Mutating a minibinder against the regulatory protein RecX

The starting design is a 73-residue minibinder that lays two helices, joined by an acidic loop, against the regulatory protein RecX from Oceanospirillales. All structures and binding effects here are model predictions, and experiments might show something different.

Target sequence: MSEPFDPTAADEDHGAREAPPRGKSPRHYAMDLLARREYSQRELMERLHRRYREATAEALAEVVQQLADEGLQNDLRFAESYVRLRVSRGQGPAKIAWELQQRGIDAPTADSLLAAYDWRELADAALDKKYGRRQPQDLQDKARMARFLSQRGFDWDHL

Starting design: MDLSELIELLLILYLMEEEEDEEEDEEEDEEESEEDILLNKMFRKKQRKNRAAKIAYVIELLEANLERERERE

Co-folded model of the target and the binder:
């Protein structure tokens, strides 16, 4: 395993911003992450803070901003990719929007992306996959289906 | 929403909560990352809180509806 970048392990008299001779720089680590998938700025910052605990927030924010300026990191591209994946996994709009907000995507952006889907049709498809197009037999069935939809982030008031 | 619809909604909300207490997390994705598992737990907690608030609100609507019915007599 390559040694992590440690901004405080360099020659201490030169300050923490100099890259140590060992381990990945914050930029190199971030680029490795981005090579695997999209990241929001917030998520990338969180990963860098966790890995480079003694780096200043300003130094790490500059790395992330530079990657965003270069187009290697992009919040909209992250959000688009995230939505497509979660929709394909049968997730509903309230959960996806909430998860995007946790990752630093503002509500207007999330709402705009989510507006492209027919959520009633997707909710019914998720129920069909789970329960085989079975109609609810009693209030217990309705509650079970409502719980399933609610936990996936779908509205359930049409049941 | 009329009285019968409010009663049915309240019963559904109650049954959702009771079933969750009995069979929590049955449908988790087994191959999710640790971050996804945490997010799922946080979202389920949010949904439980929202359901509790909705129960309280439906009770208020029921009380208002029953007061209106009493006034019509």

On the binder's first helix, Leu9, Leu11, Ile12, Leu13, Leu15 and Met16 cover a patch around target Leu139, Ala143 and Trp156. On the second, Leu39, Met42, Phe43 and Lys46 gather around target Trp98, with Phe43 also reaching target Ala94, Lys95 and Gly153. Acidic binder side chains pair with the target's surrounding arginines and lysines.

Every mutation is in the binder. Each mutant is made from and compared with the parent sequence, the best design so far, which at first is the starting design.

1. Q: What does Asp36→Glu + Asn40→Asp do?

A: Predicted binding is about the same, and the parent sequence stays. Glu36 forms a salt bridge with target Arg89 in place of Arg86 and Arg103, while Asp40 turns a hydrogen bond to target Lys95 into a salt bridge. Binder Glu27 loses target Lys130. Rearranging these charge pairs seems to bring no net gain.

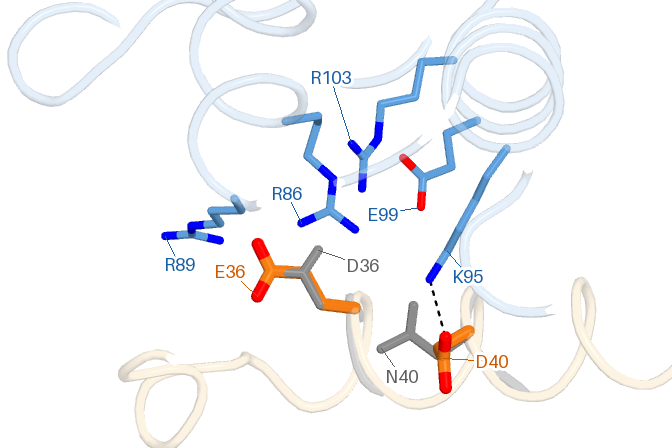
Asp36→Glu + Asn40→Asp, with old side chains in gray, new ones in orange, and target Arg86, Arg89, Lys95, Glu99 and Arg103 in blue. These views use one predicted model apiece and draw its polar contacts as dashes; the text counts only contacts that most of the models share.

2. Q: How does Asp36→Glu + Gln47→Ile fare?

A: It is predicted to be harmless, but is not kept. Glu36 gives up the aspartate's salt bridges and only grazes target Arg89. Ile47 cannot make the glutamine's hydrogen bonds to target Ser150 and rests against target Gln151 instead, which may compensate.

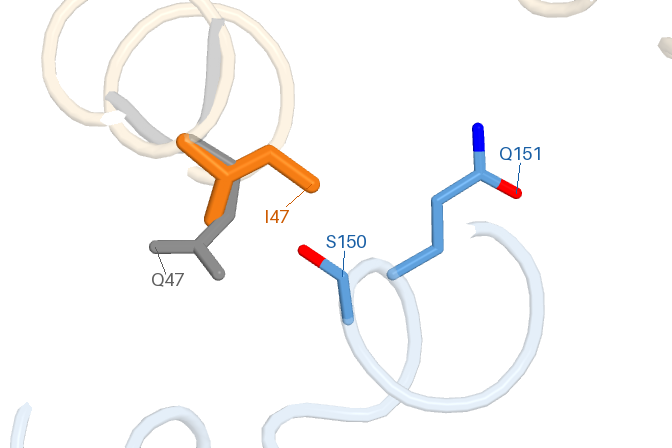
Gln47→Ile beside target Ser150 and Gln151.

3. Q: What follows from Glu20→Asp + Glu27→Leu?

A: Predicted affinity holds steady, so the parent sequence remains. Position 20 trades packing against target Arg147 for a backbone hydrogen bond, and binder Glu19 now leans on that arginine. Leu27 drops the salt bridge to target Lys130, suggesting that this loop contact contributes little.

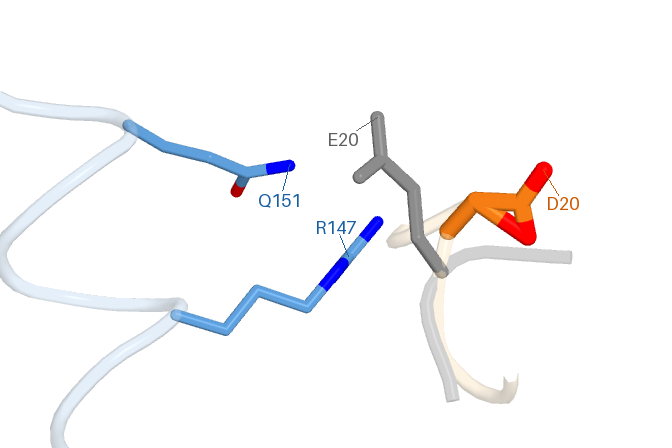
Glu20→Asp with target Arg147 and Gln151.

4. Q: What about Glu20→Arg + Asp36→Glu?

A: The pair is predicted to be tolerated, with no gain to carry forward. Arg20 loses contact with target Arg147, and Glu36 merely brushes target Arg86. Neither original set of contacts appears essential.

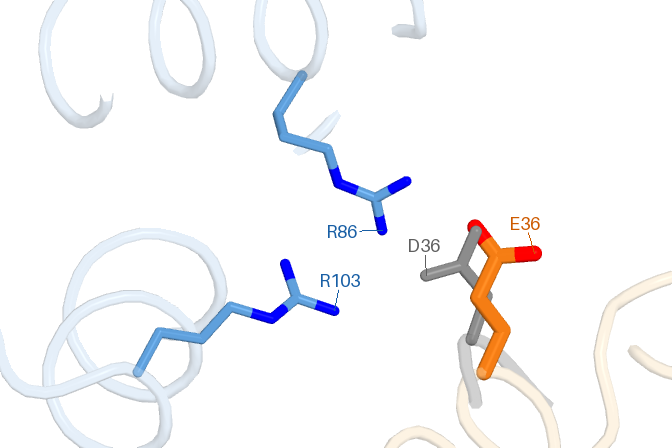
Asp36→Glu near target Arg86 and Arg103.

5. Q: How does Ile12→Tyr + Asp25→Ala affect binding?

A: Predicted binding is much weaker, and the mutant is dropped. Like the isoleucine, Tyr12 touches target Leu139, Lys142, Ala143 and Trp156, but the salt bridges from binder Glu8 to target Lys142 and binder Glu27 to target Lys130 disappear. Position 25 has no lasting contact either way, so the bulky ring is the likelier cause, though it is not tested alone.

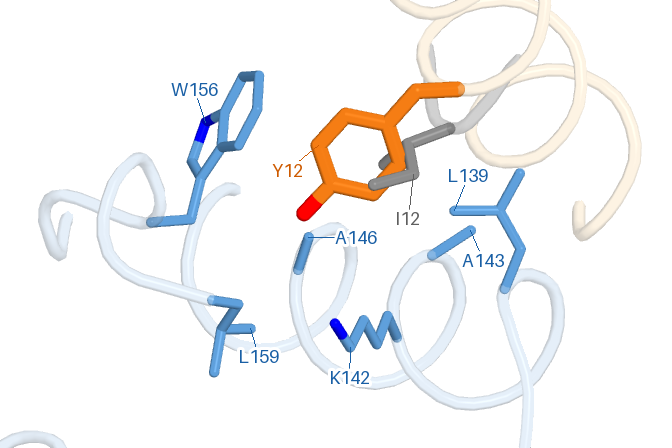
Ile12→Tyr among target Leu139, Lys142, Ala143 and Trp156.

6. Q: What happens with Leu15→Val + Glu35→Asp?

A: Predicted affinity falls, and neither mutation is kept. Leu15 spans target Leu139, Gln140 and Ala143, whereas valine reaches only Ala143. Asp35 keeps the salt bridge to target Arg50 but loses target Arg47. Binder Glu8 also slips off target Leu139. Shorter reach at either position may outweigh the new contacts between binder Glu19 and target Arg147.

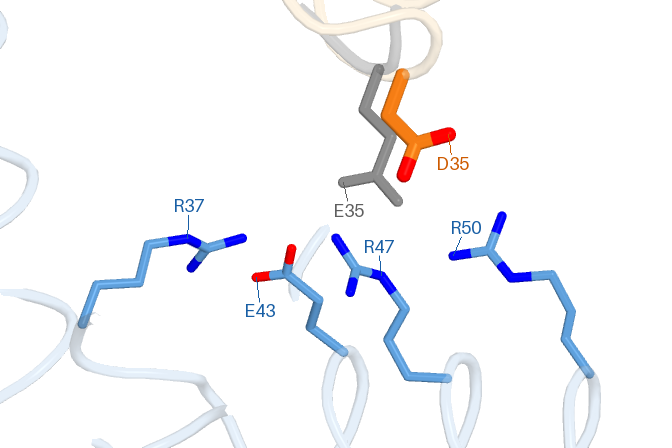
Glu35→Asp with target Arg37, Glu43, Arg47 and Arg50.

7. Q: What is the effect of Leu15→Val + Phe43→Asp + Lys46→Arg?

A: It is predicted to be severely damaging, so the parent sequence stands. The mutant cannot be placed reliably, leaving its contacts unknown. Putting a charge where Phe43 meets target Ala94, Lys95, Trp98 and Gly153 is a plausible cause, but the other mutations may contribute.

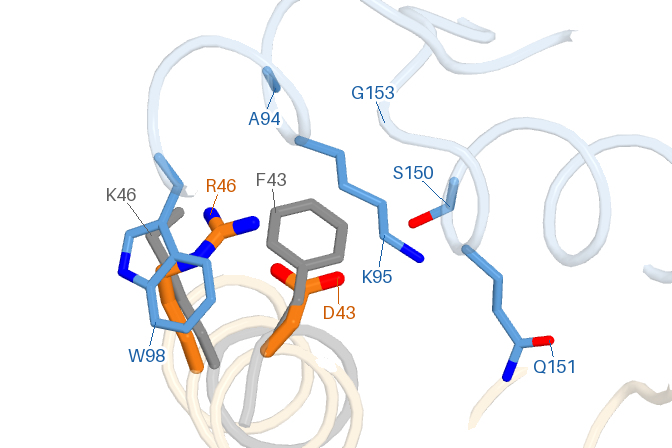
Phe43→Asp + Lys46→Arg with target Ala94, Lys95, Trp98 and Gly153.

8. Q: How does Ile12→Leu + Leu15→Glu compare with the parent sequence?

A: Predicted affinity falls sharply, and the mutant is set aside. Leu12 retains target Leu139 and Ala143 but loses Lys142 and Trp156, while Glu15 finds no stable partner. The binder shifts, bringing its Leu9 onto target Leu139, Lys142 and Ala143. Altered branching, added charge or both may spoil the fit to this largely nonpolar patch.

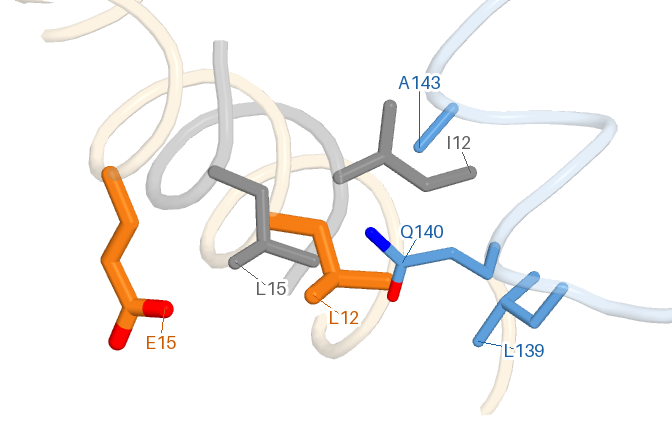
Ile12→Leu + Leu15→Glu near target Leu139, Gln140 and Ala143, with the old binder laid onto the new pose.

9. Q: What comes of Asp25→Phe + Leu39→Glu?

A: Predicted binding hardly changes, and the parent sequence is retained. Position 25 still has no steady partner. Glu39 keeps the leucine's contact with target Trp98, loses Gln102 and pairs with Arg103, but lies near the target's like-charged Glu99. Binder Asp36 loses its salt bridges while binder Lys54 gains one with target Asp157, so gains and losses may cancel.

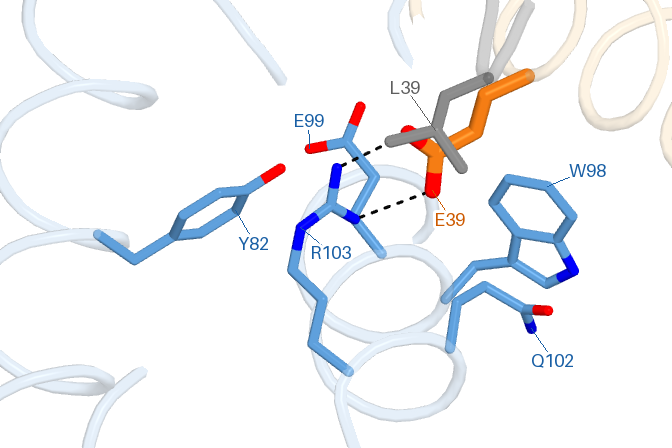
Leu39→Glu beside target Trp98, Glu99, Gln102 and Arg103.

10. Q: What does Glu20→Asp + Glu27→Ile do?

A: It is predicted to be harmless, and the parent sequence stays. Asp20 remains against target Arg147 and adds a salt bridge to it, while Ile27 loses the one to target Lys130. Again the loop seems able to spare this charge.

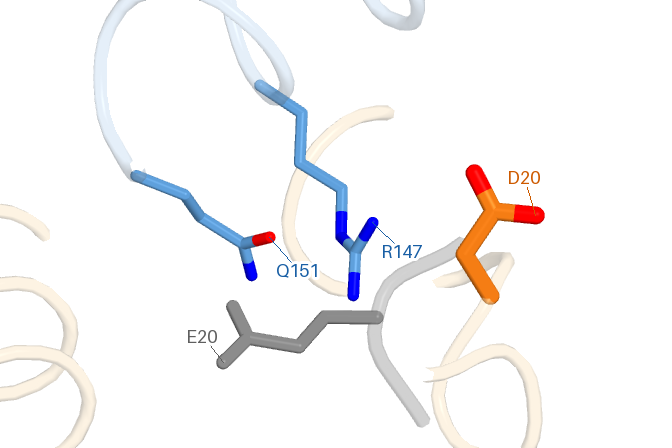
Glu20→Asp alongside target Arg147 and Gln151.

11. Q: How does Asn40→Ile + Phe43→Val + Gln47→Ser fare?

A: It is predicted to diminish binding greatly and is discarded. No dependable bound arrangement emerges. In the parent sequence, Asn40 and Gln47 hydrogen-bond to target Lys95 and Ser150 on either side of the binder's Phe43. Changing all three probably removes too much of the second helix's support.

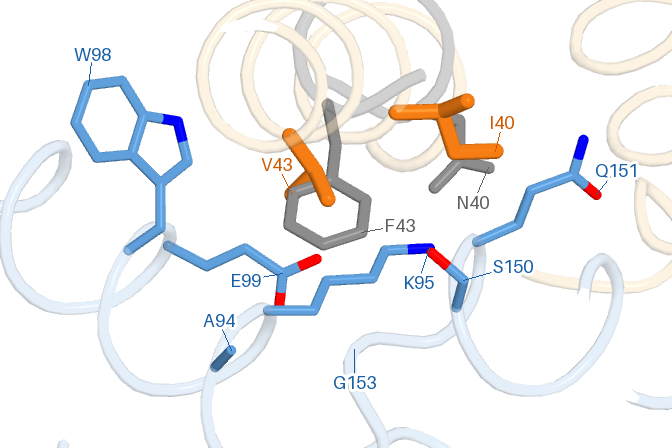
Phe43→Val + Asn40→Ile with target Ala94, Lys95, Trp98 and Gly153.

12. Q: What about Glu27→Val + Phe43→Val?

A: Predicted binding is far weaker, so neither is kept. Val43 still touches target Lys95 and Trp98 but falls short of Ala94 and Gly153. Val27 loses target Lys130, a loss tolerated in mutants 3 and 10, which points to the missing ring at position 43 as the likely cause.

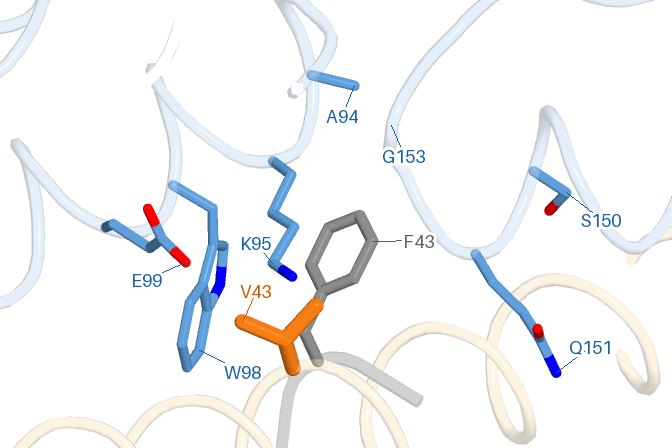
Phe43→Val among target Ala94, Lys95, Trp98 and Gly153.

13. Q: What happens with Glu35→Tyr + Phe43→Met?

A: Predicted affinity falls steeply, leaving the parent sequence in place. Tyr35 forfeits the salt bridges to target Arg47 and Arg50, and Met43 keeps only target Lys95 and Trp98. Binder Asn40 also loses its hydrogen bond to target Lys95. A flexible chain may fill the site less well than a ring, though either mutation could be costly.

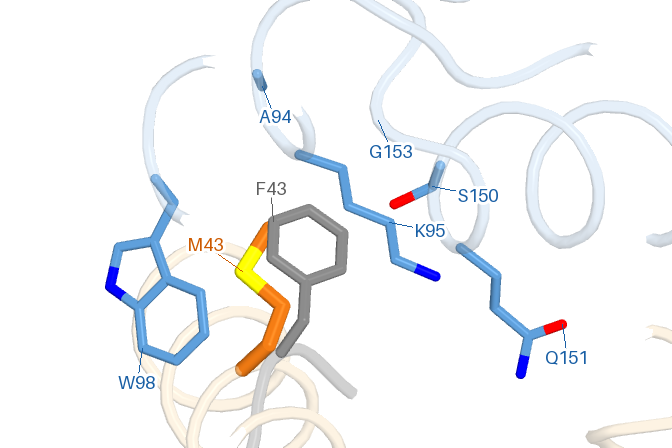
Phe43→Met with target Ala94, Lys95, Trp98 and Gly153.

14. Q: How does Glu19→Trp + Glu20→Tyr affect binding?

A: The pair is predicted to be tolerated, but is not adopted. Trp19 gives up the salt bridge to target Arg144 and just skims Arg147, while Tyr20 replaces packing against that arginine with a backbone hydrogen bond. This end of the first helix appears to have room for very different side chains.

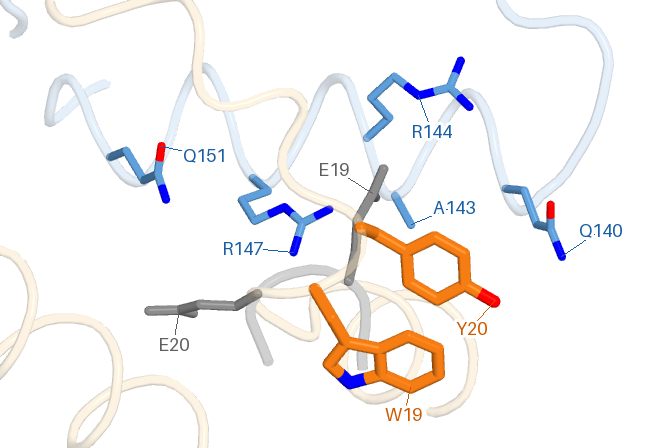
Glu19→Trp + Glu20→Tyr near target Ala143, Arg144 and Arg147.

15. Q: What follows from Leu15→Tyr + Met16→Gln + Lys46→Ile?

A: The combination is predicted to be very harmful and is dropped. Its position on the target is uncertain. In the parent sequence, Leu15 and Met16 share target Ala143, Met16 extends to target Trp156, and Lys46 lies against target Trp98. Extra bulk and polarity on the first helix may disrupt packing, but no single mutation can be blamed.

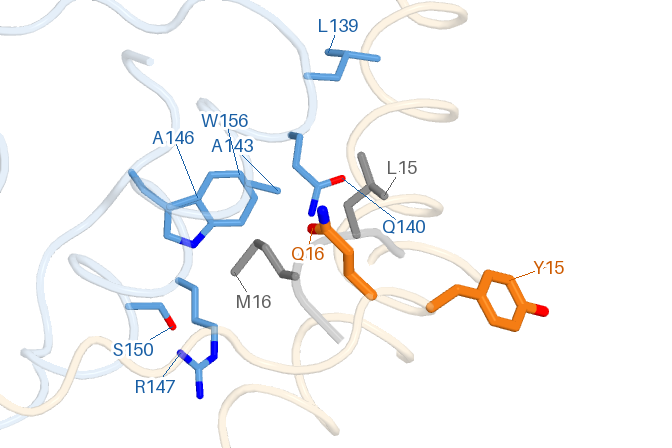
Met16→Gln + Leu15→Tyr, laid onto the parent sequence's pose, with target Leu139, Ala143, Arg147 and Trp156.

16. Q: What is the effect of Glu19→Tyr + Glu27→Tyr + Phe43→Val?

A: Predicted binding is much weaker, and the parent sequence remains. Tyr19 exchanges its predecessor's salt bridge for packing against target Ala143 and Arg144 and a backbone hydrogen bond to Arg147. Tyr27 loses target Lys130. Val43 again misses target Ala94 and Gly153, which new salt bridges elsewhere apparently cannot offset.

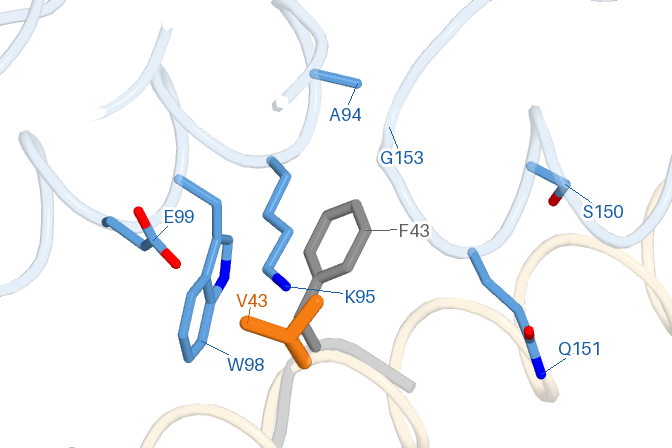
Phe43→Val beside target Ala94, Lys95, Trp98 and Gly153.

17. Q: What comes of Glu19→Leu + Phe43→Trp?

A: Predicted binding is stronger, and this mutant becomes the parent sequence. Leu19 replaces the salt bridge to target Arg144 with packing against Ala143 and Arg144. Trp43 preserves the contacts with target Ala94, Lys95, Trp98 and Gly153 and adds a hydrogen bond to the backbone of target Gln151. Tryptophan's ring NH offers a donor that phenylalanine lacks, which may suit this site, although the gain could come from either mutation.

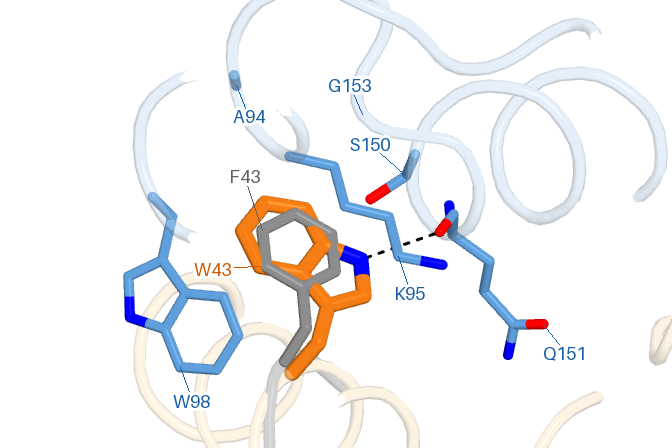
Phe43→Trp among target Ala94, Lys95, Trp98, Gln151 and Gly153.

18. Q: How does Glu20→Asp + Leu39→Glu + Gln47→Asp fare?

A: Predicted affinity rises, and all three join the parent sequence. Position 20 swaps the hydrogen bond it has acquired with target Gln151 for packing and a salt bridge with Arg147, which binder Leu19 and Glu23 also now engage. Glu39 stays on target Trp98 and pairs with Arg103, despite nearby Glu99. Asp47 keeps a hydrogen bond to target Ser150 and also nestles against it. Asp20 and Glu39 appeared earlier in neutral mutants, so the benefit may depend on Asp47, the combination or the new background.

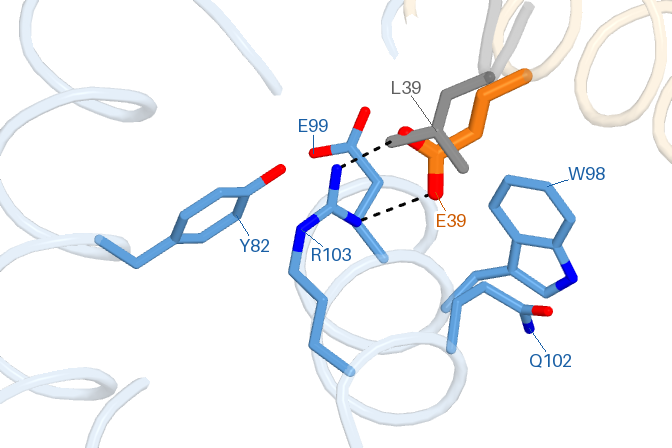
Leu39→Glu with target Trp98, Glu99, Gln102 and Arg103.

19. Q: What does Asp25→Gln + Asp36→Trp + Trp43→Met do?

A: It is predicted to diminish binding sharply and is not kept. Met43 loses target Ala94, Gly153 and the hydrogen bond to Gln151. Gln25 gives up only glancing contacts, previously idle position 36 now meets target Tyr82, and binder Glu35 loses target Arg50. The resemblance to mutant 13 suggests that losing the ring at position 43 matters most.

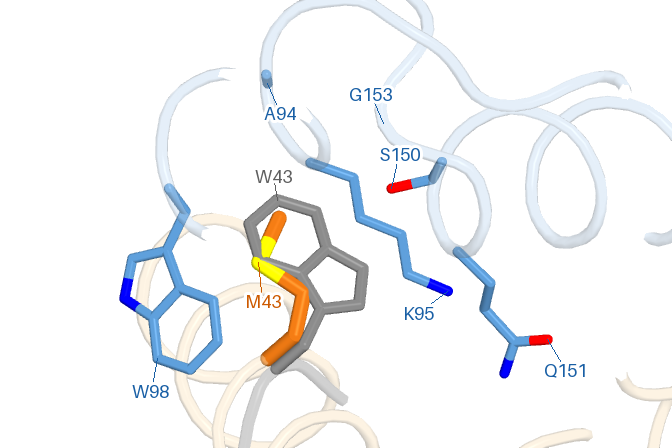
Trp43→Met beside target Ala94, Lys95, Trp98, Gln151 and Gly153.

The best design overall is mutant 18, which carries Glu19→Leu + Glu20→Asp + Leu39→Glu + Phe43→Trp + Gln47→Asp. Its predicted binding is stronger than the starting design's, and its interface is modelled with confidence.

Final design: MDLSELIELLLILYLMEELDDEEEDEEEDEEESEEDILENKMWRKKDRKNRAAKIAYVIELLEANLERERERE

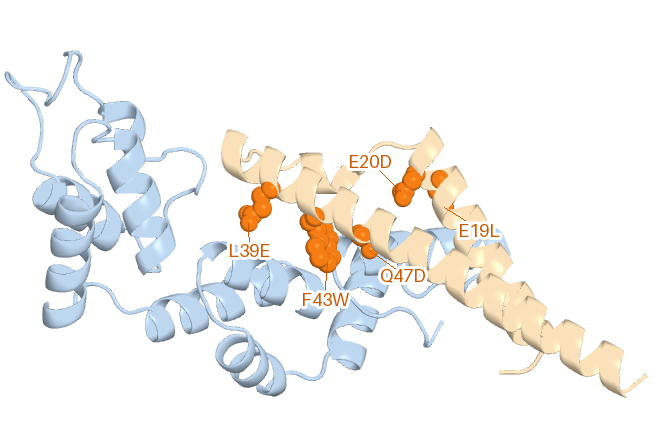
The whole final complex, with the target in pale blue, the binder in pale orange and side chains that differ from the start as orange spheres.

For this target, the predictions favor two nonpolar contact areas bordered by acidic residues. Because mutations always come in groups, the preferences at each position are inferences. The clearest is for an aromatic ring at binder position 43, reaching from target Trp98 to Ala94 and Gly153, with tryptophan adding a hydrogen bond. On the binder's first helix, the predictions favor keeping Ile12, Leu15 and Met16 over target Leu139, Ala143 and Trp156, with leucine at 19 extending that face.

Around these areas, the favored binder has Asp20 facing target Arg147, Glu35 facing target Arg47 and Arg50, Glu39 facing target Arg103, and Asp47 hydrogen-bonded to target Ser150. Binder positions 20 and 27 accept varied side chains, and the salt bridges at 36 appear dispensable. The predictions argue against valine, methionine or aspartate at 43, against reshaping or adding polarity to 12, 15 and 16, and, less certainly, against shortening or removing the acid at 35.